Edits to a minibinder against a tail assembly chaperone protein

The target is a tail assembly chaperone protein with this sequence: MKDTVVINGKDVEVEVTAYTMLIYEDTFKGHSFLRDADRVLVKNLNDVKFGSAVKLLWAAAKTADDTISNFKTWSRDVSIKDAISATDTIIELIVDSLKGDSPKVTATAT

The starting binder has this sequence: SRRRVEELKRFIRREMPRIVREARTTAEFVVSVLELQLELVKIVRRLRFSREEVEAVKEELLRSRSEAVEFVRSGGVELEGGLELLSIFQ

Predicted complex (target, then binder):
Amino acid sequence: MKDTVVINGKDVEVEVTAYTMLIYEDTFKGHSFLRDADRVLVKNLNDVKFGSAVKLLWAAAKTADDTISNFKTWSRDVSIKDAISATDTIIELIVDSLKGDSPKVTATAT
Amino acid sequence: SRRRVEELKRFIRREMPRIVREARTTAEFVVSVLELQLELVKIVRRLRFSREEVEAVKEELLRSRSEAVEFVRSGGVELEGGLELLSIFQ
């Protein structure tokens, strides 16, 4: 599942697949992709760590474009505000990817 | 204010048992819970719930989610795919 978010005034492509989960958990040892997504999702009340928002964003961006730099380098210039603003989009992509929805169901009458 | 919080609490109380009843696999259960949570976040943000209102909704969500997870772990329903994914809610 793909989408676009705005980071530092630029459109950044993001994508979530099974690869996203693999690179996230390989890159961030001891972190669960889905647990971190769940914690970011309930951010206002769970003392969500903003570092997870940037990690989720990077993994989705890396999935869409394998030429972006490693997390440490890439994240240096990403504002926390932009990473937080992107979280709804990232989590929507995670949910959609896990559902595996191939055909779009736009007819609610069926 | 208090009315809209109670409406969301009732929504959570209705939806969480439905998710438990309808899921066939642990992955389907997890996805359905995440989807419910995403919908709640969109609602509270769109309607500009106060901090106190969000905390009340979160309390009900976490209570209901904990109850559903425990029901599944104790064998209250039979889900395919093992139960390891439930740890994301811990």

Every structure here is a prediction, and all binding outcomes are inferred from those models, not measured.

Round 1 changes binder Glu35 to Ile and Lys42 to Arg, both in helix 2. Glu35 lies against target Val95 and forms a salt bridge with target Lys99, while Lys42 pairs with target Glu92. The modelled interaction gets weaker, so the starting design remains the baseline. Arg42 preserves its salt bridge, but Ile35 keeps only the Val95 contact. The lost charge pair at position 35 is the likelier cause, although neither edit is tested alone.

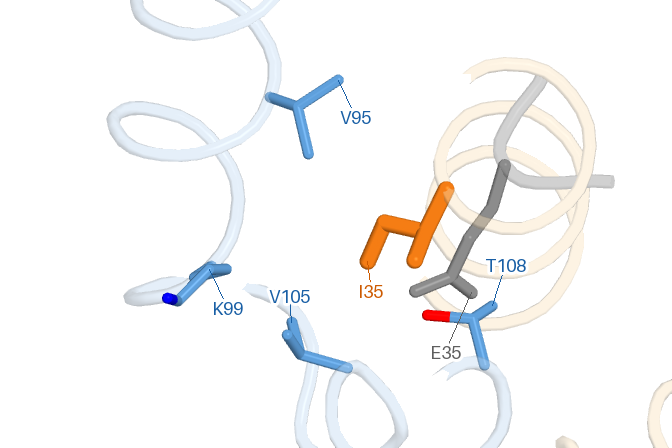
Binder Glu35 to Ile near target Val95 and Lys99, with the old side chain gray, the new one orange and target residues blue. Throughout, dashed lines are the polar contacts of just the one model drawn; the text follows the consensus of the predictions, so the two can differ.

Round 2 combines binder Arg45 to Trp in helix 2 with Lys58 to Val in helix 3. Arg45 forms a salt bridge with target Asp88; Lys58 rests on target Val42 and Leu45 and hydrogen-bonds to Asn46. The pair is expected to hurt and is dropped. Trp45 finds no lasting partner, Val58 touches Leu45 and Asn46 without the hydrogen bond, and binder Leu38 loses contact with target Leu41. Either edit could be responsible.

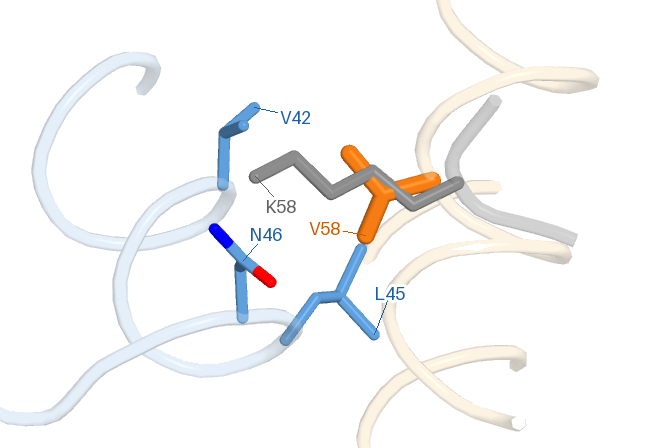
Binder Lys58 to Val beside target Val42, Leu45 and Asn46.

In round 3, the binder edits are Lys42 to His, at the salt bridge with target Glu92, and Val54 to Tyr, where helix 3 meets target Leu45. Predicted binding stays about the same, and the baseline stands. His42 hydrogen-bonds to Glu92, and Tyr54 to the backbone of target Val42. Binder Leu38 gains contact with target Ile91, while binder Lys58 loses its bond to target Asn46. These gains and losses may cancel.

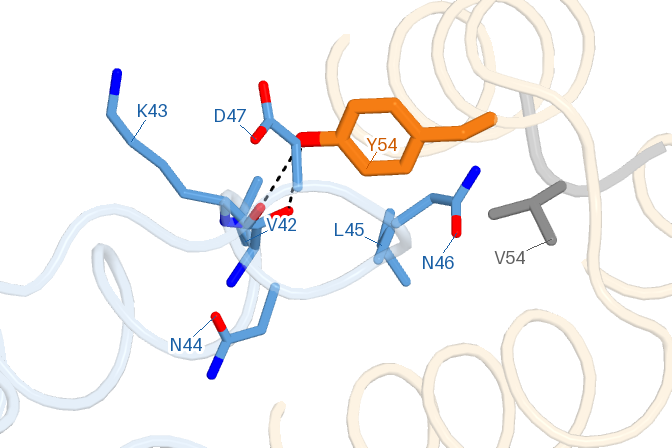
Binder Val54 to Tyr along the target stretch from Val42 to Asp47.

Round 4 changes binder Leu34, which sits in helix 2 against target Asp38, to Val. The modelled interaction hardly changes, and the edit is not kept. Val34 touches target Val95 instead, and binder Glu35 stops packing against target Lys99. The new nonpolar contact may make up for what is lost.

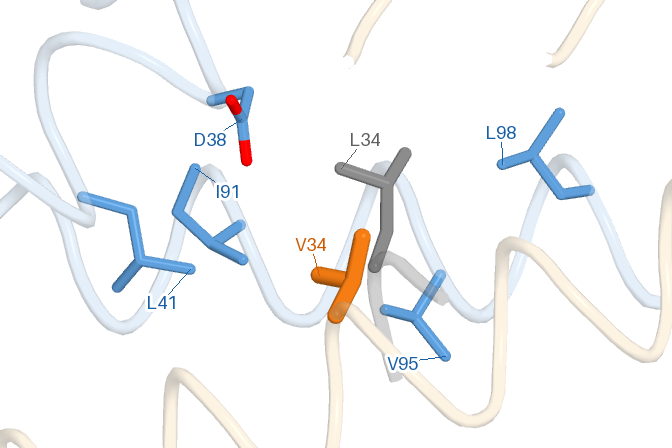
Binder Leu34 to Val near target Asp38, Leu41 and Val95.

Binder Lys58 to Asp is the only edit in round 5, replacing the side chain that spans target Val42, Leu45 and Asn46. This weakens the modelled interaction, so lysine stays. Asp58 merely grazes Val42. Lysine offers a long hydrocarbon stem as well as a charged tip, and aspartate is probably too short and polar to cover this partly hydrophobic patch.

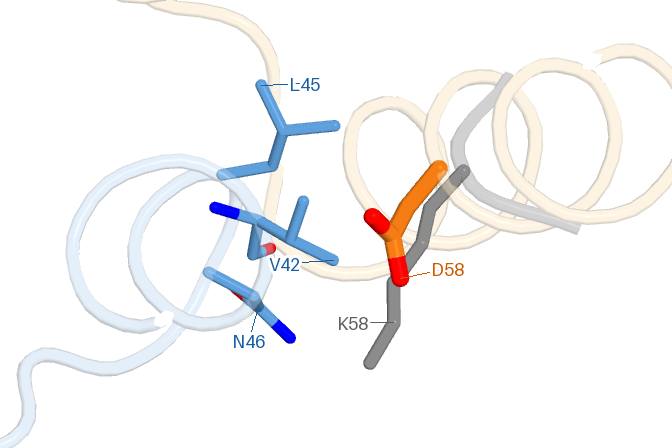
Binder Lys58 to Asp with target Val42, Leu45 and Asn46.

Round 6 pairs binder Leu38 to Asn in helix 2 with Leu85 to Phe in helix 4. Leu38 contacts target Leu41 and Glu92, while Leu85 only brushes target Leu34. Together the edits are expected to hurt, and neither is retained. Asn38 touches target Leu41 and Ile91, and Phe85 settles against target Leu34. The binder's own Leu34 reaches target Leu41, but its Glu35 no longer packs against target Lys99. A polar amide among hydrophobic residues may cost more than the added packing returns, though the two edits cannot be separated.

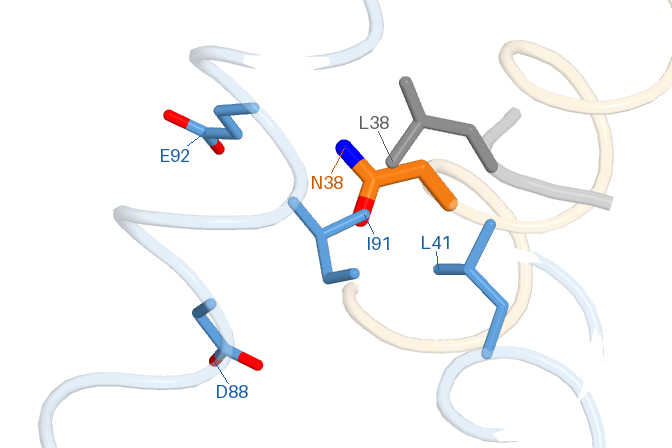
Binder Leu38 to Asn among target Leu41, Asp88, Ile91 and Glu92.

Round 7 returns to the contact with target Asp38, changing binder Leu34 to Ile. The edit is expected neither to help nor to hurt, and leucine remains. Like valine, Ile34 meets target Val95, and binder Leu38 picks up target Ile91. Position 34 seems to accept several aliphatic shapes.

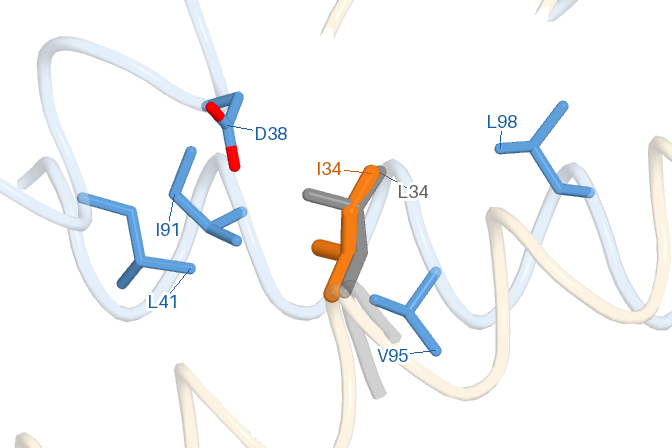
Binder Leu34 to Ile near target Asp38, Ile91 and Val95.

Round 8 changes binder Val54, which leans on target Leu45, to Ala. The modelled interaction gets stronger, and this design becomes the baseline. Ala54 lies against target Asn46. A plausible reading is that a single methyl group lets helix 3 fit this edge of the target more comfortably than branched valine does.

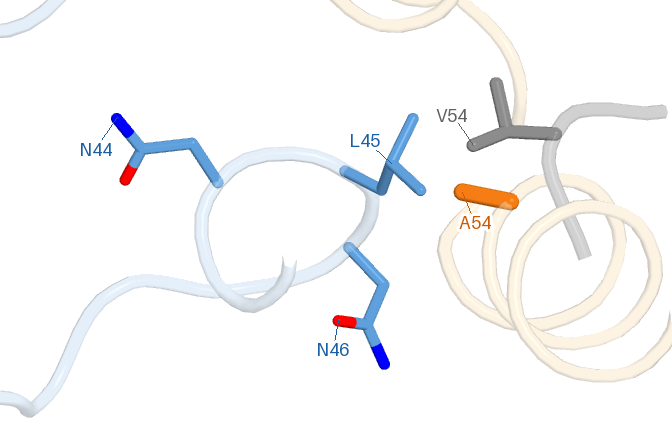
Binder Val54 to Ala beside target Asn44, Leu45 and Asn46.

Round 9 tries Gln90 to Asp at the binder's C terminus, where glutamine skims target Arg35 and Arg39. Predicted binding is essentially unchanged, so the edit is left out. Asp90 makes a backbone hydrogen bond with Arg39, but no salt bridge appears despite the opposite charges. A bond at a presumably mobile chain end may be worth little.

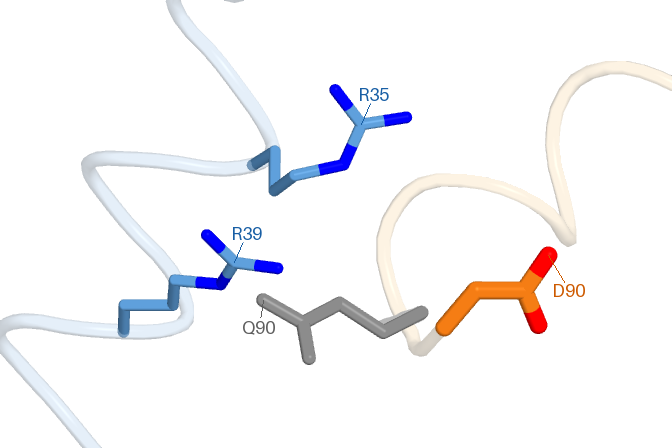
Binder Gln90 to Asp near target Arg35 and Arg39.

In round 10, binder Gln90 to Leu alters the same light contact with the target's Arg35 and Arg39. The modelled interaction holds level, and glutamine stays. Leu90 only just reaches Arg39, so its hydrophobic side chain probably finds little surface to bury.

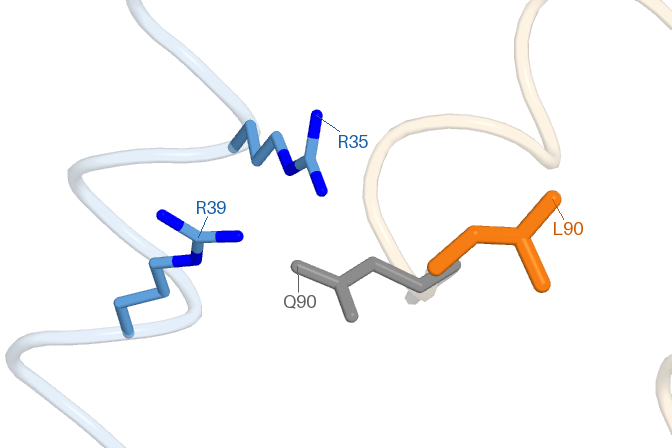
Binder Gln90 to Leu near target Arg35 and Arg39.

Round 11 makes two binder edits, Leu34 to Arg and Lys58 to Tyr. In the baseline, Leu34 touches target Asp38, and Lys58 lies across target Val42 and Leu45. The modelled interaction gets far weaker, and both edits are discarded. The binder can no longer be placed reliably on the target, so there are no new contacts to interpret. A charge near hydrophobic residues at 34, a rigid ring at 58, or both could be disruptive.

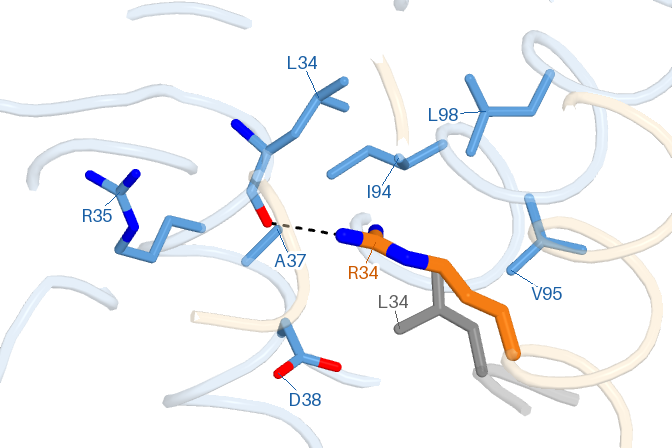
Binder Leu34 to Arg with target Asp38, Ile94, Val95 and Leu98.

Round 12 edits binder helix 3 with Arg51 to Tyr and Glu55 to Thr. Arg51 has glancing contact with target Asn46 and Asp47, and Glu55 hydrogen-bonds to Asn46. The combination is expected to help, and both edits join Ala54 in the baseline. Tyr51 rests against Asn46, while Thr55 maintains the hydrogen bond. A ring and a shorter polar side chain may enclose the asparagine more snugly, but the credit belongs to the pair.

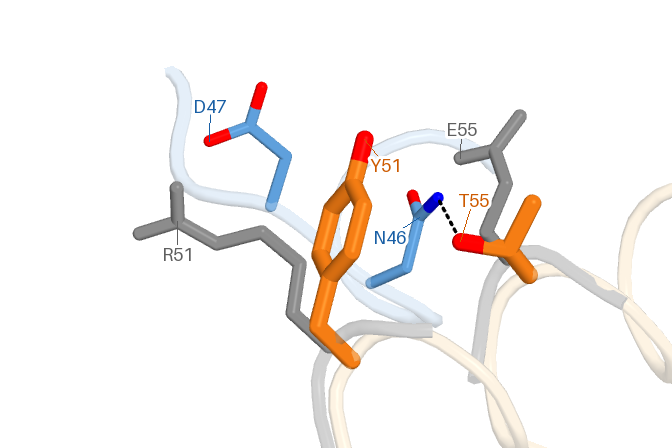
Binder Arg51 to Tyr and Glu55 to Thr beside target Asn46 and Asp47.

Round 13 brings binder Gln37 to Val and Arg45 to Leu, both in helix 2. Gln37 hydrogen-bonds to target Asp38 and touches target Leu41, while Arg45 pairs with target Asp88. The result is a weaker modelled interaction, and the baseline is retained. Val37 contacts target Leu41 and Val42, and Leu45 scarcely reaches Asp88. Each aspartate has lost a polar partner, and either loss could explain the decline.

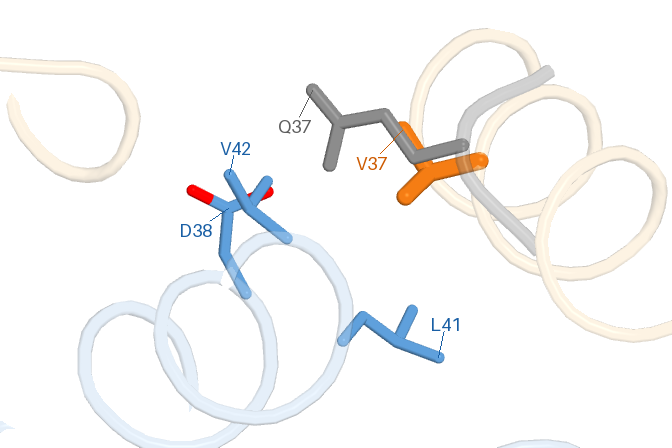
Binder Gln37 to Val with target Asp38, Leu41 and Val42.

Round 14 changes binder Leu40 to Val in helix 2 and Glu84 to Ala in helix 4. Leu40 grazes target Leu45, and Glu84 has no consistent target partner. Little happens to predicted binding, and neither edit is adopted. The new side chains are just as peripheral as the old ones. Binder Val44 gains contact with target Leu45 as binder Val41 loses target Asn44, apparently an even trade.

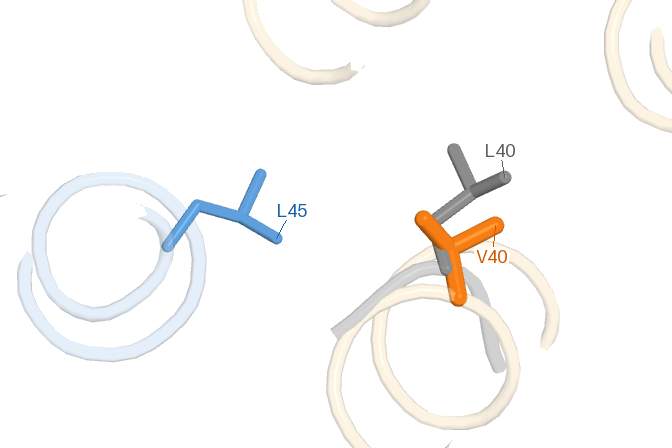
Binder Leu40 to Val near target Leu45.

Round 15 changes binder Ala54, which sits against target Asn46, to Phe. This is expected to hurt, so alanine stays. Phe54 meets target Lys43 and Asn44, and binder Gln37 gains target Val42. However, binder Thr55 and Lys58 lose their hydrogen bonds to Asn46, and binder Val41 parts from Asn44. The ring probably displaces its neighbours. Tyrosine here, alongside another edit, only matched valine, which is consistent with alanine fitting better than larger residues.

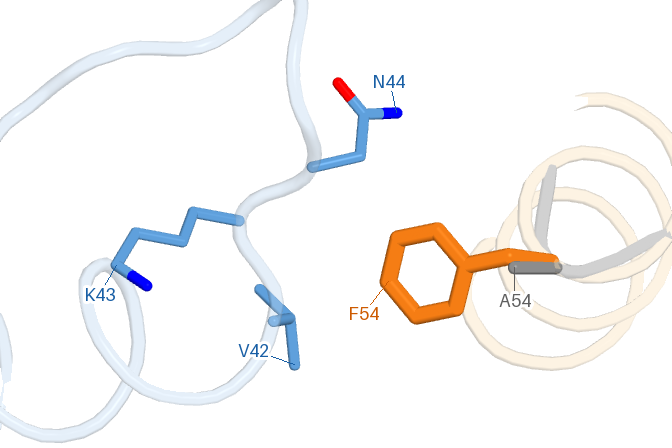
Binder Ala54 to Phe near target Val42, Lys43 and Asn44, with the old binder overlaid on the new pose.

Round 16 tests binder Gln90 to Arg, where glutamine now brushes only target Arg39. The modelled interaction is about as strong as before, and the baseline holds. Arg90 forms a backbone hydrogen bond with Arg39, as aspartate did. With acidic, basic and nonpolar replacements faring alike, this side chain seems to matter little.

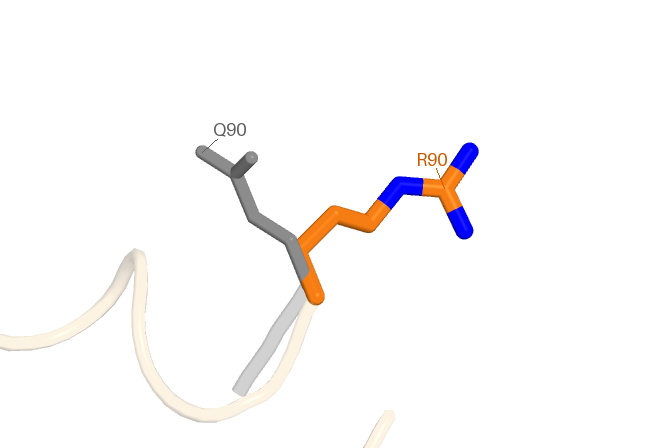
Binder Gln90 to Arg, with no target residue close enough to be shown.

Round 17 changes binder Val31 to Gly, at a helix 2 position lying against target Leu98 and Lys99. The modelled interaction strengthens, and Gly31 enters the baseline. Glycine makes only faint contact with target Val95, Leu98 and Lys99, but binder Ala27 now meets Leu98, and binder Glu28 touches and hydrogen-bonds to target Ser102. Although glycine usually costs helix stability, removing the side chain may let its neighbours approach the target.

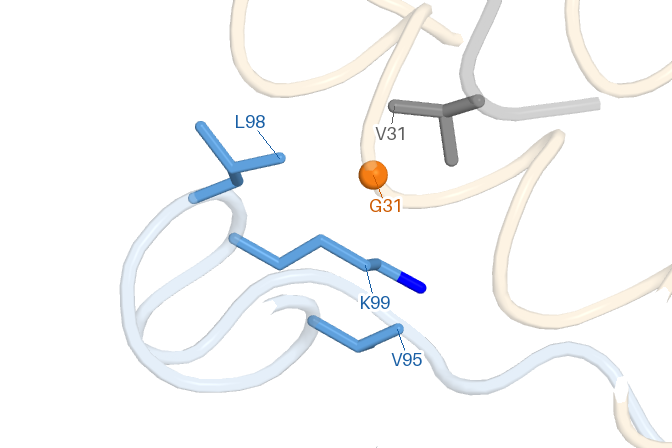
Binder Val31 to Gly facing target Val95, Leu98 and Lys99.

Round 18 combines binder Gly31 to Ala with Ile43 to Met, also in helix 2. Gly31 skims target Val95, Leu98 and Lys99, and Ile43 grazes target Ala107. No clear change in binding is predicted, and the edits are set aside. Ala31 packs against the residues glycine only skimmed, Met43 has no stable target contact, and binder Glu28 loses its hydrogen bond to target Ser102. Alanine seems small enough to fit, with its packing perhaps offsetting the lost bond.

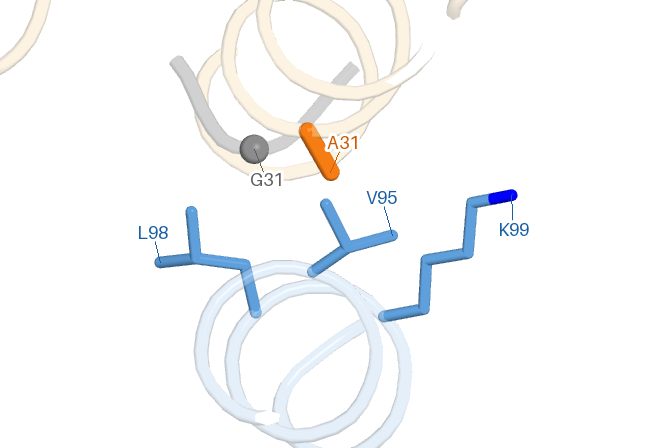
Binder Gly31 to Ala facing target Val95, Leu98 and Lys99.

Round 19 changes binder Tyr51 to Gln and, in helix 4, Ile88 to Met. Tyr51 rests on target Asn46, and Ile88 on target Leu34 and Arg35. The modelled interaction stays much the same, leaving the baseline in place. Met88 keeps isoleucine's partners, while Gln51 hardly reaches Asn46. This suggests that the ring at 51 is not essential, although the second edit could mask a loss.

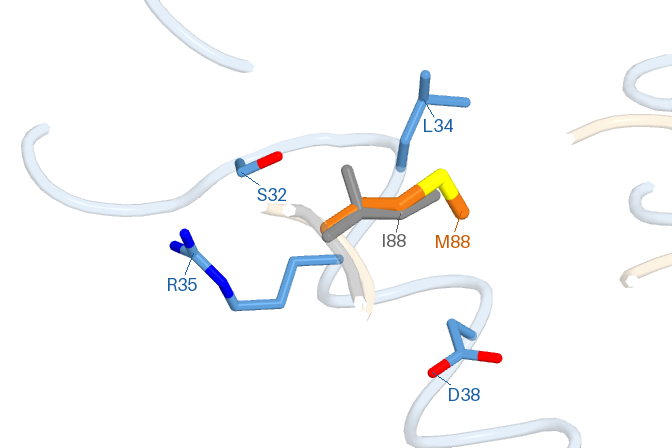
Binder Ile88 to Met near target Ser32, Leu34, Arg35 and Asp38.

The best design overall comes from round 17 and carries Val31 to Gly, Arg51 to Tyr, Val54 to Ala and Glu55 to Thr. Its modelled interaction is far stronger than that of the starting binder, and its interface is predicted with confidence.

Its sequence is: SRRRVEELKRFIRREMPRIVREARTTAEFVGSVLELQLELVKIVRRLRFSYEEATAVKEELLRSRSEAVEFVRSGGVELEGGLELLSIFQ

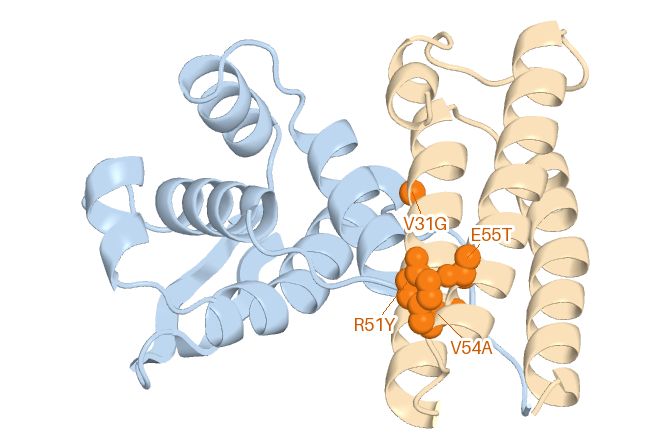
The whole final complex, with the target pale blue, the binder pale orange and side chains that differ from the start as orange spheres.

Against this target, the predictions favor a binder whose helix 2 combines nonpolar packing with matched polar partners. Aliphatic residues suit binder positions 34, 38 and 41, near target Leu41, Ile91 and Val95. Around them, binder Glu35 pairs with target Lys99, Gln37 with target Asp38, Lys42 with target Glu92, and Arg45 with target Asp88. Position 31 is best kept very small, as glycine or perhaps alanine.

On binder helix 3, the models prefer alanine at 54 and lysine at 58, with Tyr51 and a hydrogen-bonding Thr55 around target Asn46. Binder Arg65 and Phe89 also engage target Asp38, though neither is varied, and isoleucine or methionine at binder position 88 covers target Leu34 and Arg35. In the best design, helices 1 and 2 also meet the target's tail between Ser102 and Thr108.

The predictions argue against aspartate at binder position 58 and phenylalanine at 54. Less certainly, because those edits come in pairs, they disfavor polar or charged residues at 34 and 38 and hydrophobic replacements at 35, 37, 45 and 58. Little is expected from varying position 90.